Engineer: The target is the bacterial bifunctional 3-phenylpropionate/cinnamic acid dioxygenase ferredoxin subunit: MGKIKVLNIDDLDNNQSKVINVEDKEIAVFNVDGEFFAIDDKCSHADESLSEGEVYDCKVECPAHGAEFDLKTGEALTPPASKGVTCYKTTTDENSIYIEVEKDA

The starting antibody Fv, with heavy (H:) and light (L:) chains each numbered sequentially, is: VH: QVQLQQSGPRLVRPSQTLSLTCAISGDSISNIKSVWSWIRQSPSRGLEWLGRTFYLGSWKNDYAVSVKSRITVNPDTSRNQFTLQLNSVTPEDTALYYCARDTVTEEGGYEGFDYWGQGTLVTVSS VL: QSALTQPASVSGSPGQSITISCTGTSSDIGYFNIVSWYQQHPDKAPKVLLYEVSKRASGVSSRFSGSKSGNTASLTISGLQAEDQADYHCSSFRHGSQWVFGGGTKLTVL

This is the structural model for those sequences.
Amino acid sequence: MGKIKVLNIDDLDNNQSKVINVEDKEIAVFNVDGEFFAIDDKCSHADESLSEGEVYDCKVECPAHGAEFDLKTGEALTPPASKGVTCYKTTTDENSIYIEVEKDA
Amino acid sequence: QVQLQQSGPRLVRPSQTLSLTCAISGDSISNIKSVWSWIRQSPSRGLEWLGRTFYLGSWKNDYAVSVKSRITVNPDTSRNQFTLQLNSVTPEDTALYYCARDTVTEEGGYEGFDYWGQGTLVTVSS
Amino acid sequence: QSALTQPASVSGSPGQSITISCTGTSSDIGYFNIVSWYQQHPDKAPKVLLYEVSKRASGVSSRFSGSKSGNTASLTISGLQAEDQADYHCSSFRHGSQWVFGGGTKLTVL
């Protein structure tokens, strides 16, 4: 378990998202009113980017068919998704956004 | 064959709670591909979706913005049925109420409302 | 009023084709391609004709077809028949896990 710096805070404005690549994983990082959330970018039910989806009530809506995912947990909240996506713990310091990624043993 | 059979009172007084039941045969309420909705129809507003319940690891709901503060849709798995409760009704809630099923496609889309109950005309009047 | 706008009525003669439009905002109908059409005869529940814009429900005649361009969906009925006389409703699954409907169209067959 290790912290990885993924962005400067100034790189991600409020209500914006960015896709970052960590160890061959594409991770969407969201700024929601000053809180940061990180989940797998690929929607679990379609080959679509969750960073391109609408965000409201700390949920993201997949652009394909409107499946919603909880940004805090990665849980699938609505059809047509049947399973969630991986959620990554985020932390910040004064200048940077970090995520925690489990490493293979 | 899927069938939806509605029941409930047809006359409700203003400020009270409208309650309707939809019994399901030919499908399970817990079927992960099935989503269970209430829809109403009036001359002034046409068809109006009210809310849904569905099973996705746990029971979940979505409600129409216009009624979100007053509506509850509950599953009853032991009786294979689901209910509508609409609180604080006014005469504007007078409508023909339907329950309906929506099915998720194999490609992860929606097939529309493919089975409907017979409809229950509910009048809200003193 | 209804989130989706349909003409209040349309008419046609047997054998003709007619088109019913369904228009809304980008949020209501333009964002997803999840549009359904329903036929409703007097005193009957609606019956799904089309879903996902253009896909026909099981048992629905190929005379019914659908399309969508931008914020407007269309239902076309070709080879109009007397039994097509009914009300027609469009619906869309919009942003925020909401279904919205059109106001309905009464089709009269002369």

Analyst: Every structure and binding outcome here is computed, and none is measured.

Engineer: The first mutant combines H:p.Arg52Ser and H:p.Leu56Phe in CDR-H2. H:Arg52 grazes target Thr78 and Pro79, while H:Leu56 rests against target Ala76, Leu77, Thr78 and Ser82. Predicted verdict?

Analyst: Strongly detrimental. No reliable bound arrangement emerges, so there are no new contacts to show which mutation is responsible.

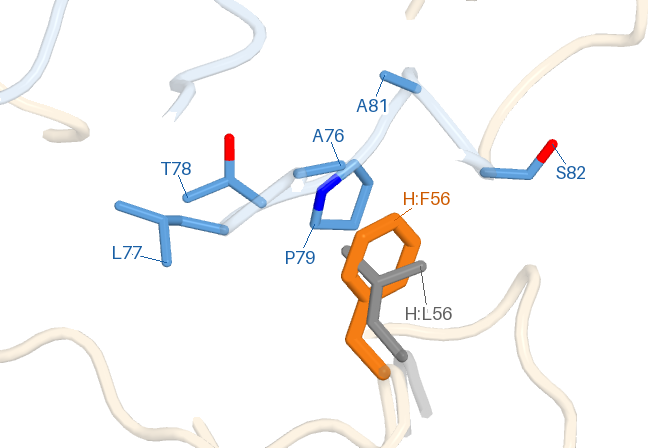
H:p.Leu56Phe is shown with the old side chain gray, the new one orange, and target residues including Leu77, Thr78 and Ser82 blue. Only one of the repeated predictions is pictured each time, with dashes for its possible hydrogen bonds; only those that persist from model to model count as bonds in the text.

Engineer: How does H:p.Leu56Phe alone look for binding, replacing that same leucine against the target loop?

Analyst: Poor; predicted binding deteriorates sharply, again without a trustworthy pose. This mutation is enough to do the damage, perhaps because a rigid aromatic ring cannot fit where the smaller, branched leucine sits.

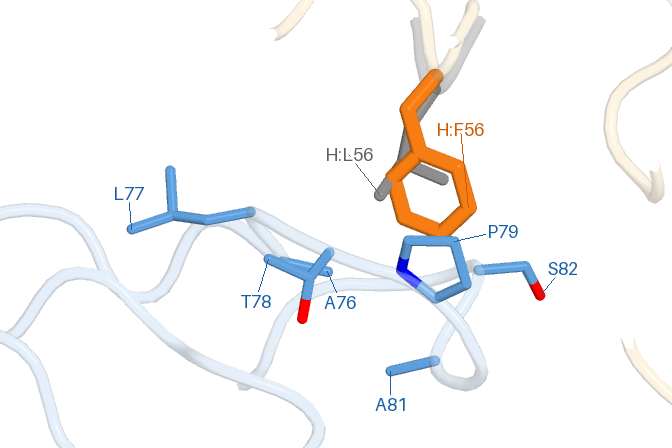
H:p.Leu56Phe appears beside target Ala76, Leu77, Thr78 and Ser82.

Engineer: Now H:p.Leu56Phe comes with H:p.Tyr110Glu. In CDR-H3, H:Tyr110 lies against target Pro79 and Pro80 and hydrogen-bonds to the Pro79 backbone. In what direction, if any, would binding move?

Analyst: Steeply downward in the prediction, with no dependable placement. The phenylalanine is already damaging alone, so the glutamate's effect cannot be read.

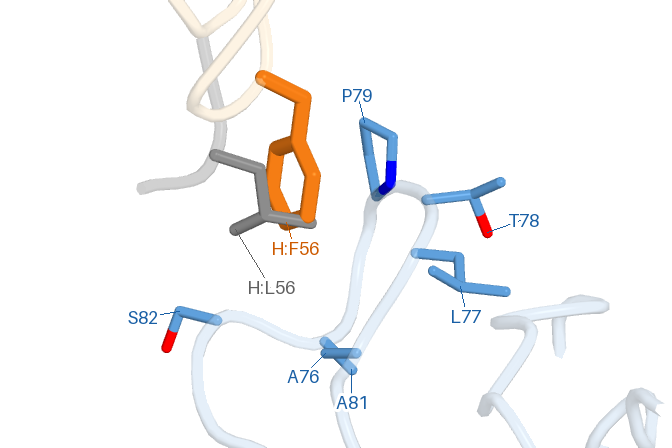
H:p.Leu56Phe is drawn with target Leu77, Thr78, Pro79 and Ala81.

Engineer: In CDR-L3, the L:Gly96 backbone hydrogen-bonds to target Glu61, and L:Ser97 to target Glu68. Verdict on L:p.Gly96Tyr with L:p.Ser97His?

Analyst: Neutral, as modelled, so the starting design remains the running best. Both hydrogen bonds persist, and L:Tyr96 adds packing against target Glu54 and Tyr56, plus a hydrogen bond to Glu54. The contacts don't explain why this brings no gain.

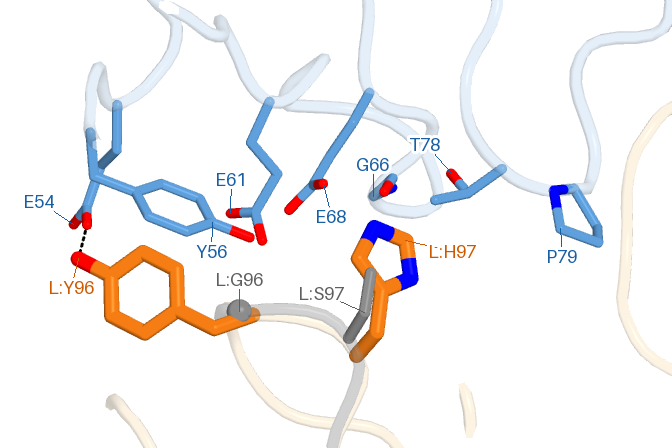
L:p.Gly96Tyr and L:p.Ser97His are shown with target Glu54, Tyr56, Glu61 and Glu68.

Engineer: H:Phe54 in CDR-H2 covers target Leu77, Thr78 and Pro79, and H:Tyr110 meets the target's proline pair. How does H:p.Phe54Trp with H:p.Tyr110Asn look?

Analyst: Poor; computed binding falls heavily, and the pose is uncertain. Tryptophan may be too bulky, or asparagine too short and polar to cover the prolines, but neither mutation is isolated.

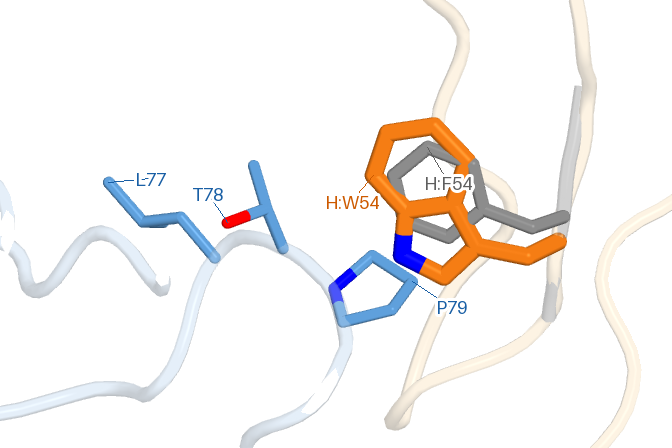
H:p.Phe54Trp appears with target Leu77, Thr78 and Pro79.

Engineer: H:p.Phe54Leu replaces that same ring, alongside L:p.Ile34Leu in CDR-L1, where the isoleucine contacts target His65. Which way, if any, would binding move?

Analyst: Far downward, by prediction, with no convincing complex. Both replacements stay hydrophobic, which suggests that shape matters at one or both sites: leucine has neither phenylalanine's flat face nor isoleucine's branch near the backbone.

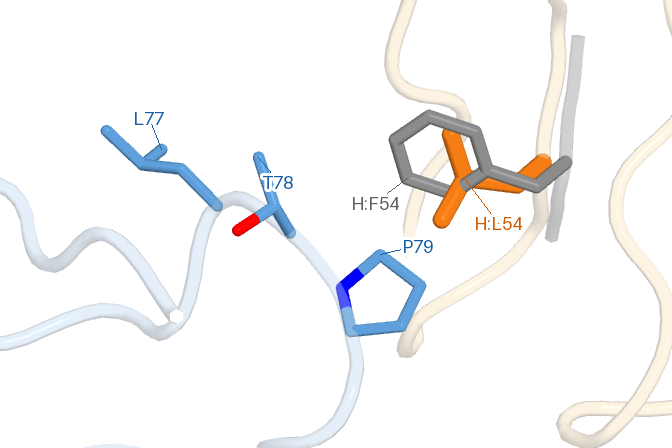
H:p.Phe54Leu is drawn beside target Leu77, Thr78 and Pro79.

Engineer: L:Ala57 in CDR-L2 has no consistent target contact. L:His95 in CDR-L3 leans on target Glu54, Tyr56 and Glu61, hydrogen-bonding to the last. Verdict on L:p.Ala57Pro with L:p.His95Gly?

Analyst: Beneficial in the prediction, and both enter the running best. L:Pro57 makes no lasting contact and L:Gly95 only brushes target Glu61, but L:Phe93 now reaches target Gly66. Glycine may let the loop settle differently, though the proline could also contribute indirectly.

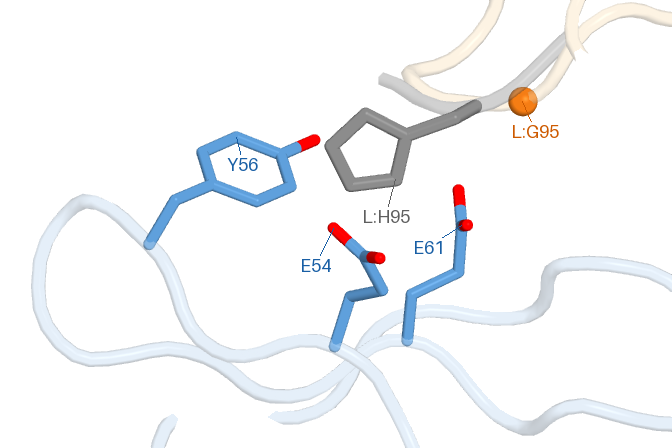
L:p.His95Gly is shown with target Glu54, Tyr56 and Glu61.

Engineer: On that background, how does H:p.Thr105Ser with L:p.Tyr31Lys look? H:Thr105 in CDR-H3 has no stable target contact, and L:Tyr31 in CDR-L1 sits against target Pro63.

Analyst: Promising: predicted binding improves, and both are carried forward. L:Lys31 forms salt bridges with target Glu54 and Glu61, while H:Ser105 stays unengaged. A positive charge meeting two carboxylates is the likelier explanation, although the pairing leaves that unproven.

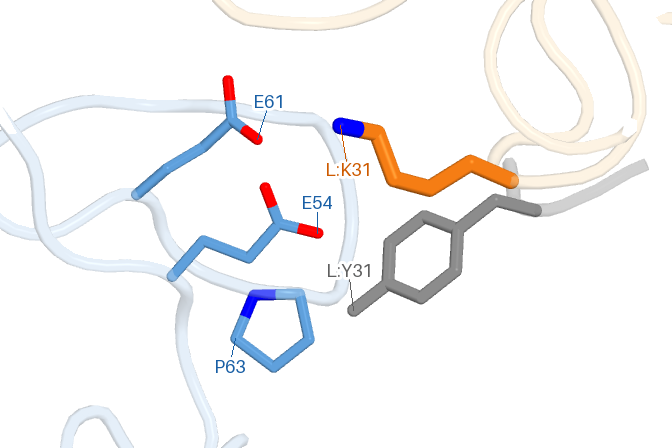
L:p.Tyr31Lys appears with target Glu54, Glu61 and Pro63.

Engineer: H:Gly109 in CDR-H3 skims target His65 and Pro80. L:Phe32 in CDR-L1 spans target Glu61, Pro63, Ala64, His65 and Gly66. In what direction, if any, would H:p.Gly109Ser with L:p.Phe32Trp move binding?

Analyst: No direction; modelled binding stays about level, and neither is kept. H:Ser109 presses against target His65, and the H:Gly108 backbone gains a hydrogen bond to it. L:Trp32 retains the ring's target partners except Ala64. Small gains and losses may cancel.

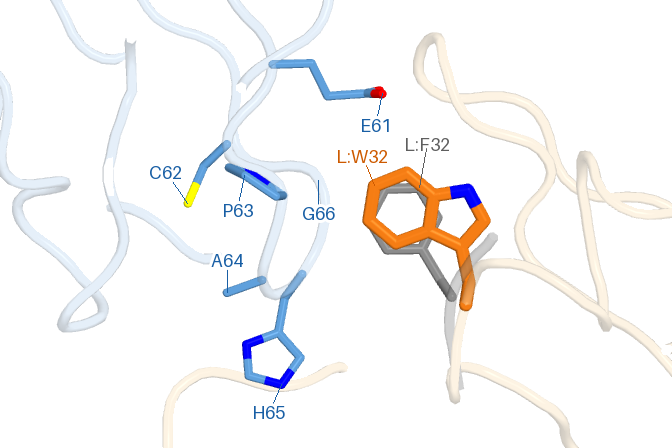
L:p.Phe32Trp is drawn with target Glu61 through Gly66.

Engineer: Verdict on L:p.Lys31Arg, replacing the lysine that bridges target Glu54 and Glu61?

Analyst: Neutral by prediction, so lysine stays. L:Arg31 keeps the salt bridge to target Glu61 and lies against Glu54. Positive charge probably matters more here than which side chain supplies it.

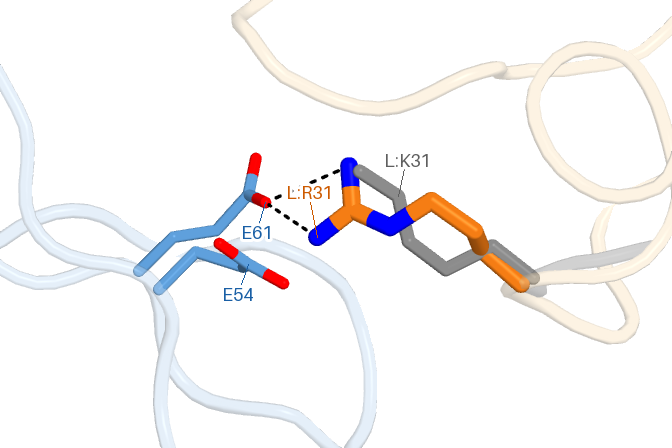
L:p.Lys31Arg is shown beside target Glu54 and Glu61.

Engineer: H:Lys60 in CDR-H2 forms a salt bridge with target Glu75 and contacts Leu77, while L:Gly95 hardly reaches target Glu61. How does H:p.Lys60Met with L:p.Gly95Lys look?

Analyst: Poor; expected binding deteriorates, and the mutant is dropped. H:Met60 keeps target Leu77 but loses the salt bridge, while L:Lys95 gains one with target Glu54. Elsewhere, H:Leu56 loses target Leu77 and Ser82, and L:Phe93 loses target Gly66. The new charge pair apparently cannot repay those losses.

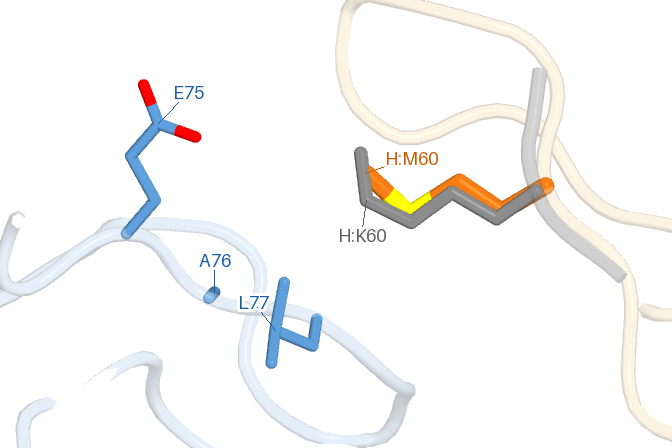
H:p.Lys60Met appears with target Glu75, Ala76 and Leu77.

Engineer: L:Ile34 rests on target His65, and L:Ser97 hydrogen-bonds to target Glu68. Which way, if any, would L:p.Ile34Gln with L:p.Ser97Phe move binding?

Analyst: Downward, as computed, leaving the running best unchanged. L:Gln34 scarcely meets target His65, L:Phe97 touches target Glu68 without a hydrogen bond, and L:Phe93 loses target Gly66. Looser packing or a nonpolar ring beside a carboxylate could each be costly.

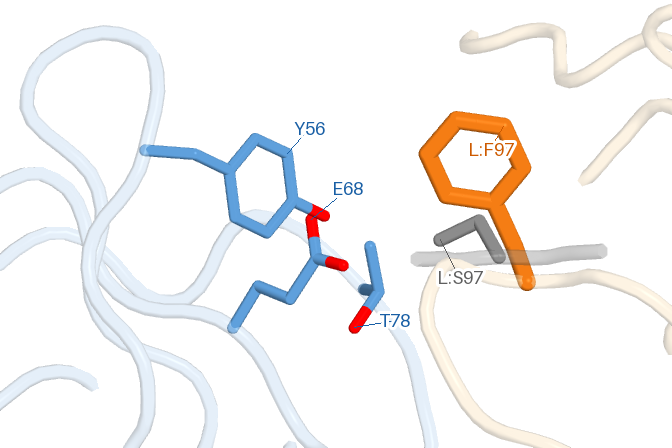
L:p.Ser97Phe is drawn with target Tyr56, Glu68 and Thr78.

Engineer: Verdict on L:p.Gly96Arg, where glycine offers only its backbone hydrogen bond to target Glu61?

Analyst: Beneficial for predicted binding, and it joins the running best. L:Arg96 preserves that bond, lies against target Tyr56 and forms a salt bridge with target Glu54. Tyrosine reaches the same residues without a gain, which points to charge, though that mutant has a second mutation and an earlier background.

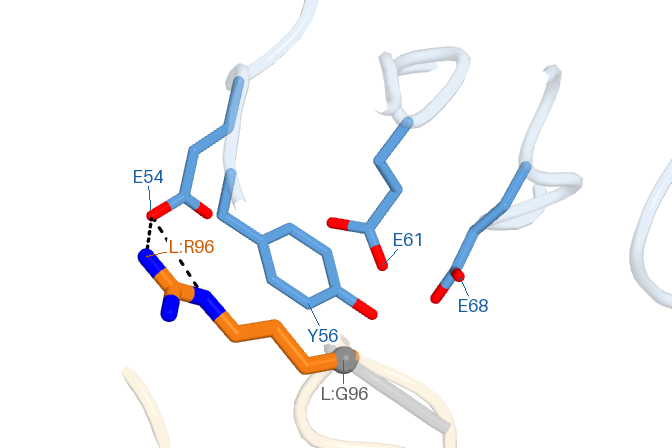
L:p.Gly96Arg is shown with target Glu54, Tyr56, Glu61 and Glu68.

Engineer: How does H:p.Arg52Ile with H:p.Tyr110Leu look? The arginine lightly touches target Thr78 and Pro79; the tyrosine covers target Pro79 and Pro80 and bonds to the Pro79 backbone.

Analyst: Poor; modelled binding deteriorates greatly, and neither is kept. H:Ile52 meets target Pro79, but H:Leu110 holds only Pro80, without the hydrogen bond. H:Leu56 also loses target Leu77, and L:Ser97 its bond to target Glu68. Removing tyrosine's ring and hydroxyl is a plausible cause, though the arginine may matter too.

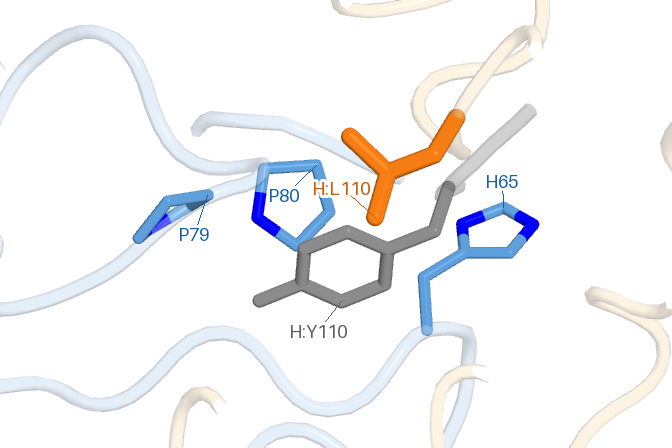
H:p.Tyr110Leu appears with target His65, Pro79 and Pro80.

Engineer: Which design is best overall?

Analyst: The one carrying H:p.Thr105Ser, L:p.Tyr31Lys, L:p.Ala57Pro, L:p.His95Gly and L:p.Gly96Arg. It is predicted to bind far better than the start, with a confidently modelled interface: VH: QVQLQQSGPRLVRPSQTLSLTCAISGDSISNIKSVWSWIRQSPSRGLEWLGRTFYLGSWKNDYAVSVKSRITVNPDTSRNQFTLQLNSVTPEDTALYYCARDTVSEEGGYEGFDYWGQGTLVTVSS VL: QSALTQPASVSGSPGQSITISCTGTSSDIGKFNIVSWYQQHPDKAPKVLLYEVSKRPSGVSSRFSGSKSGNTASLTISGLQAEDQADYHCSSFRGRSQWVFGGGTKLTVL

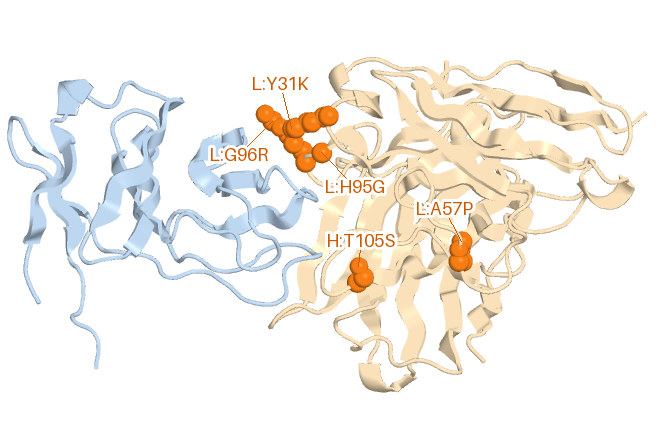
The whole final complex shows the target in pale blue and the binder in pale orange, with side chains that differ from the start as orange spheres.

Engineer: What does this target want from a binder?

Analyst: The predictions favor positive side chains near target Glu54 and Glu61: lysine or arginine at L:31 and arginine at L:96, with glycine at L:95. They also favor a hydrogen-bonding residue at L:97 for target Glu68, and an aromatic at L:32, with L:Ile34 and L:Phe93, around target His65 and Gly66.

Along the target loop from Glu75 to Ser82, they favor keeping the charge of H:Lys60 and the close hydrophobic fit of H:Phe54, H:Leu56, H:Val104 and H:Tyr110, along with that tyrosine's hydrogen bond. The clearest thing to avoid is phenylalanine at H:56. Replacing H:Arg52, H:Phe54, H:Lys60, H:Tyr110 or L:Ile34 also looks risky, though that evidence comes only from paired mutations.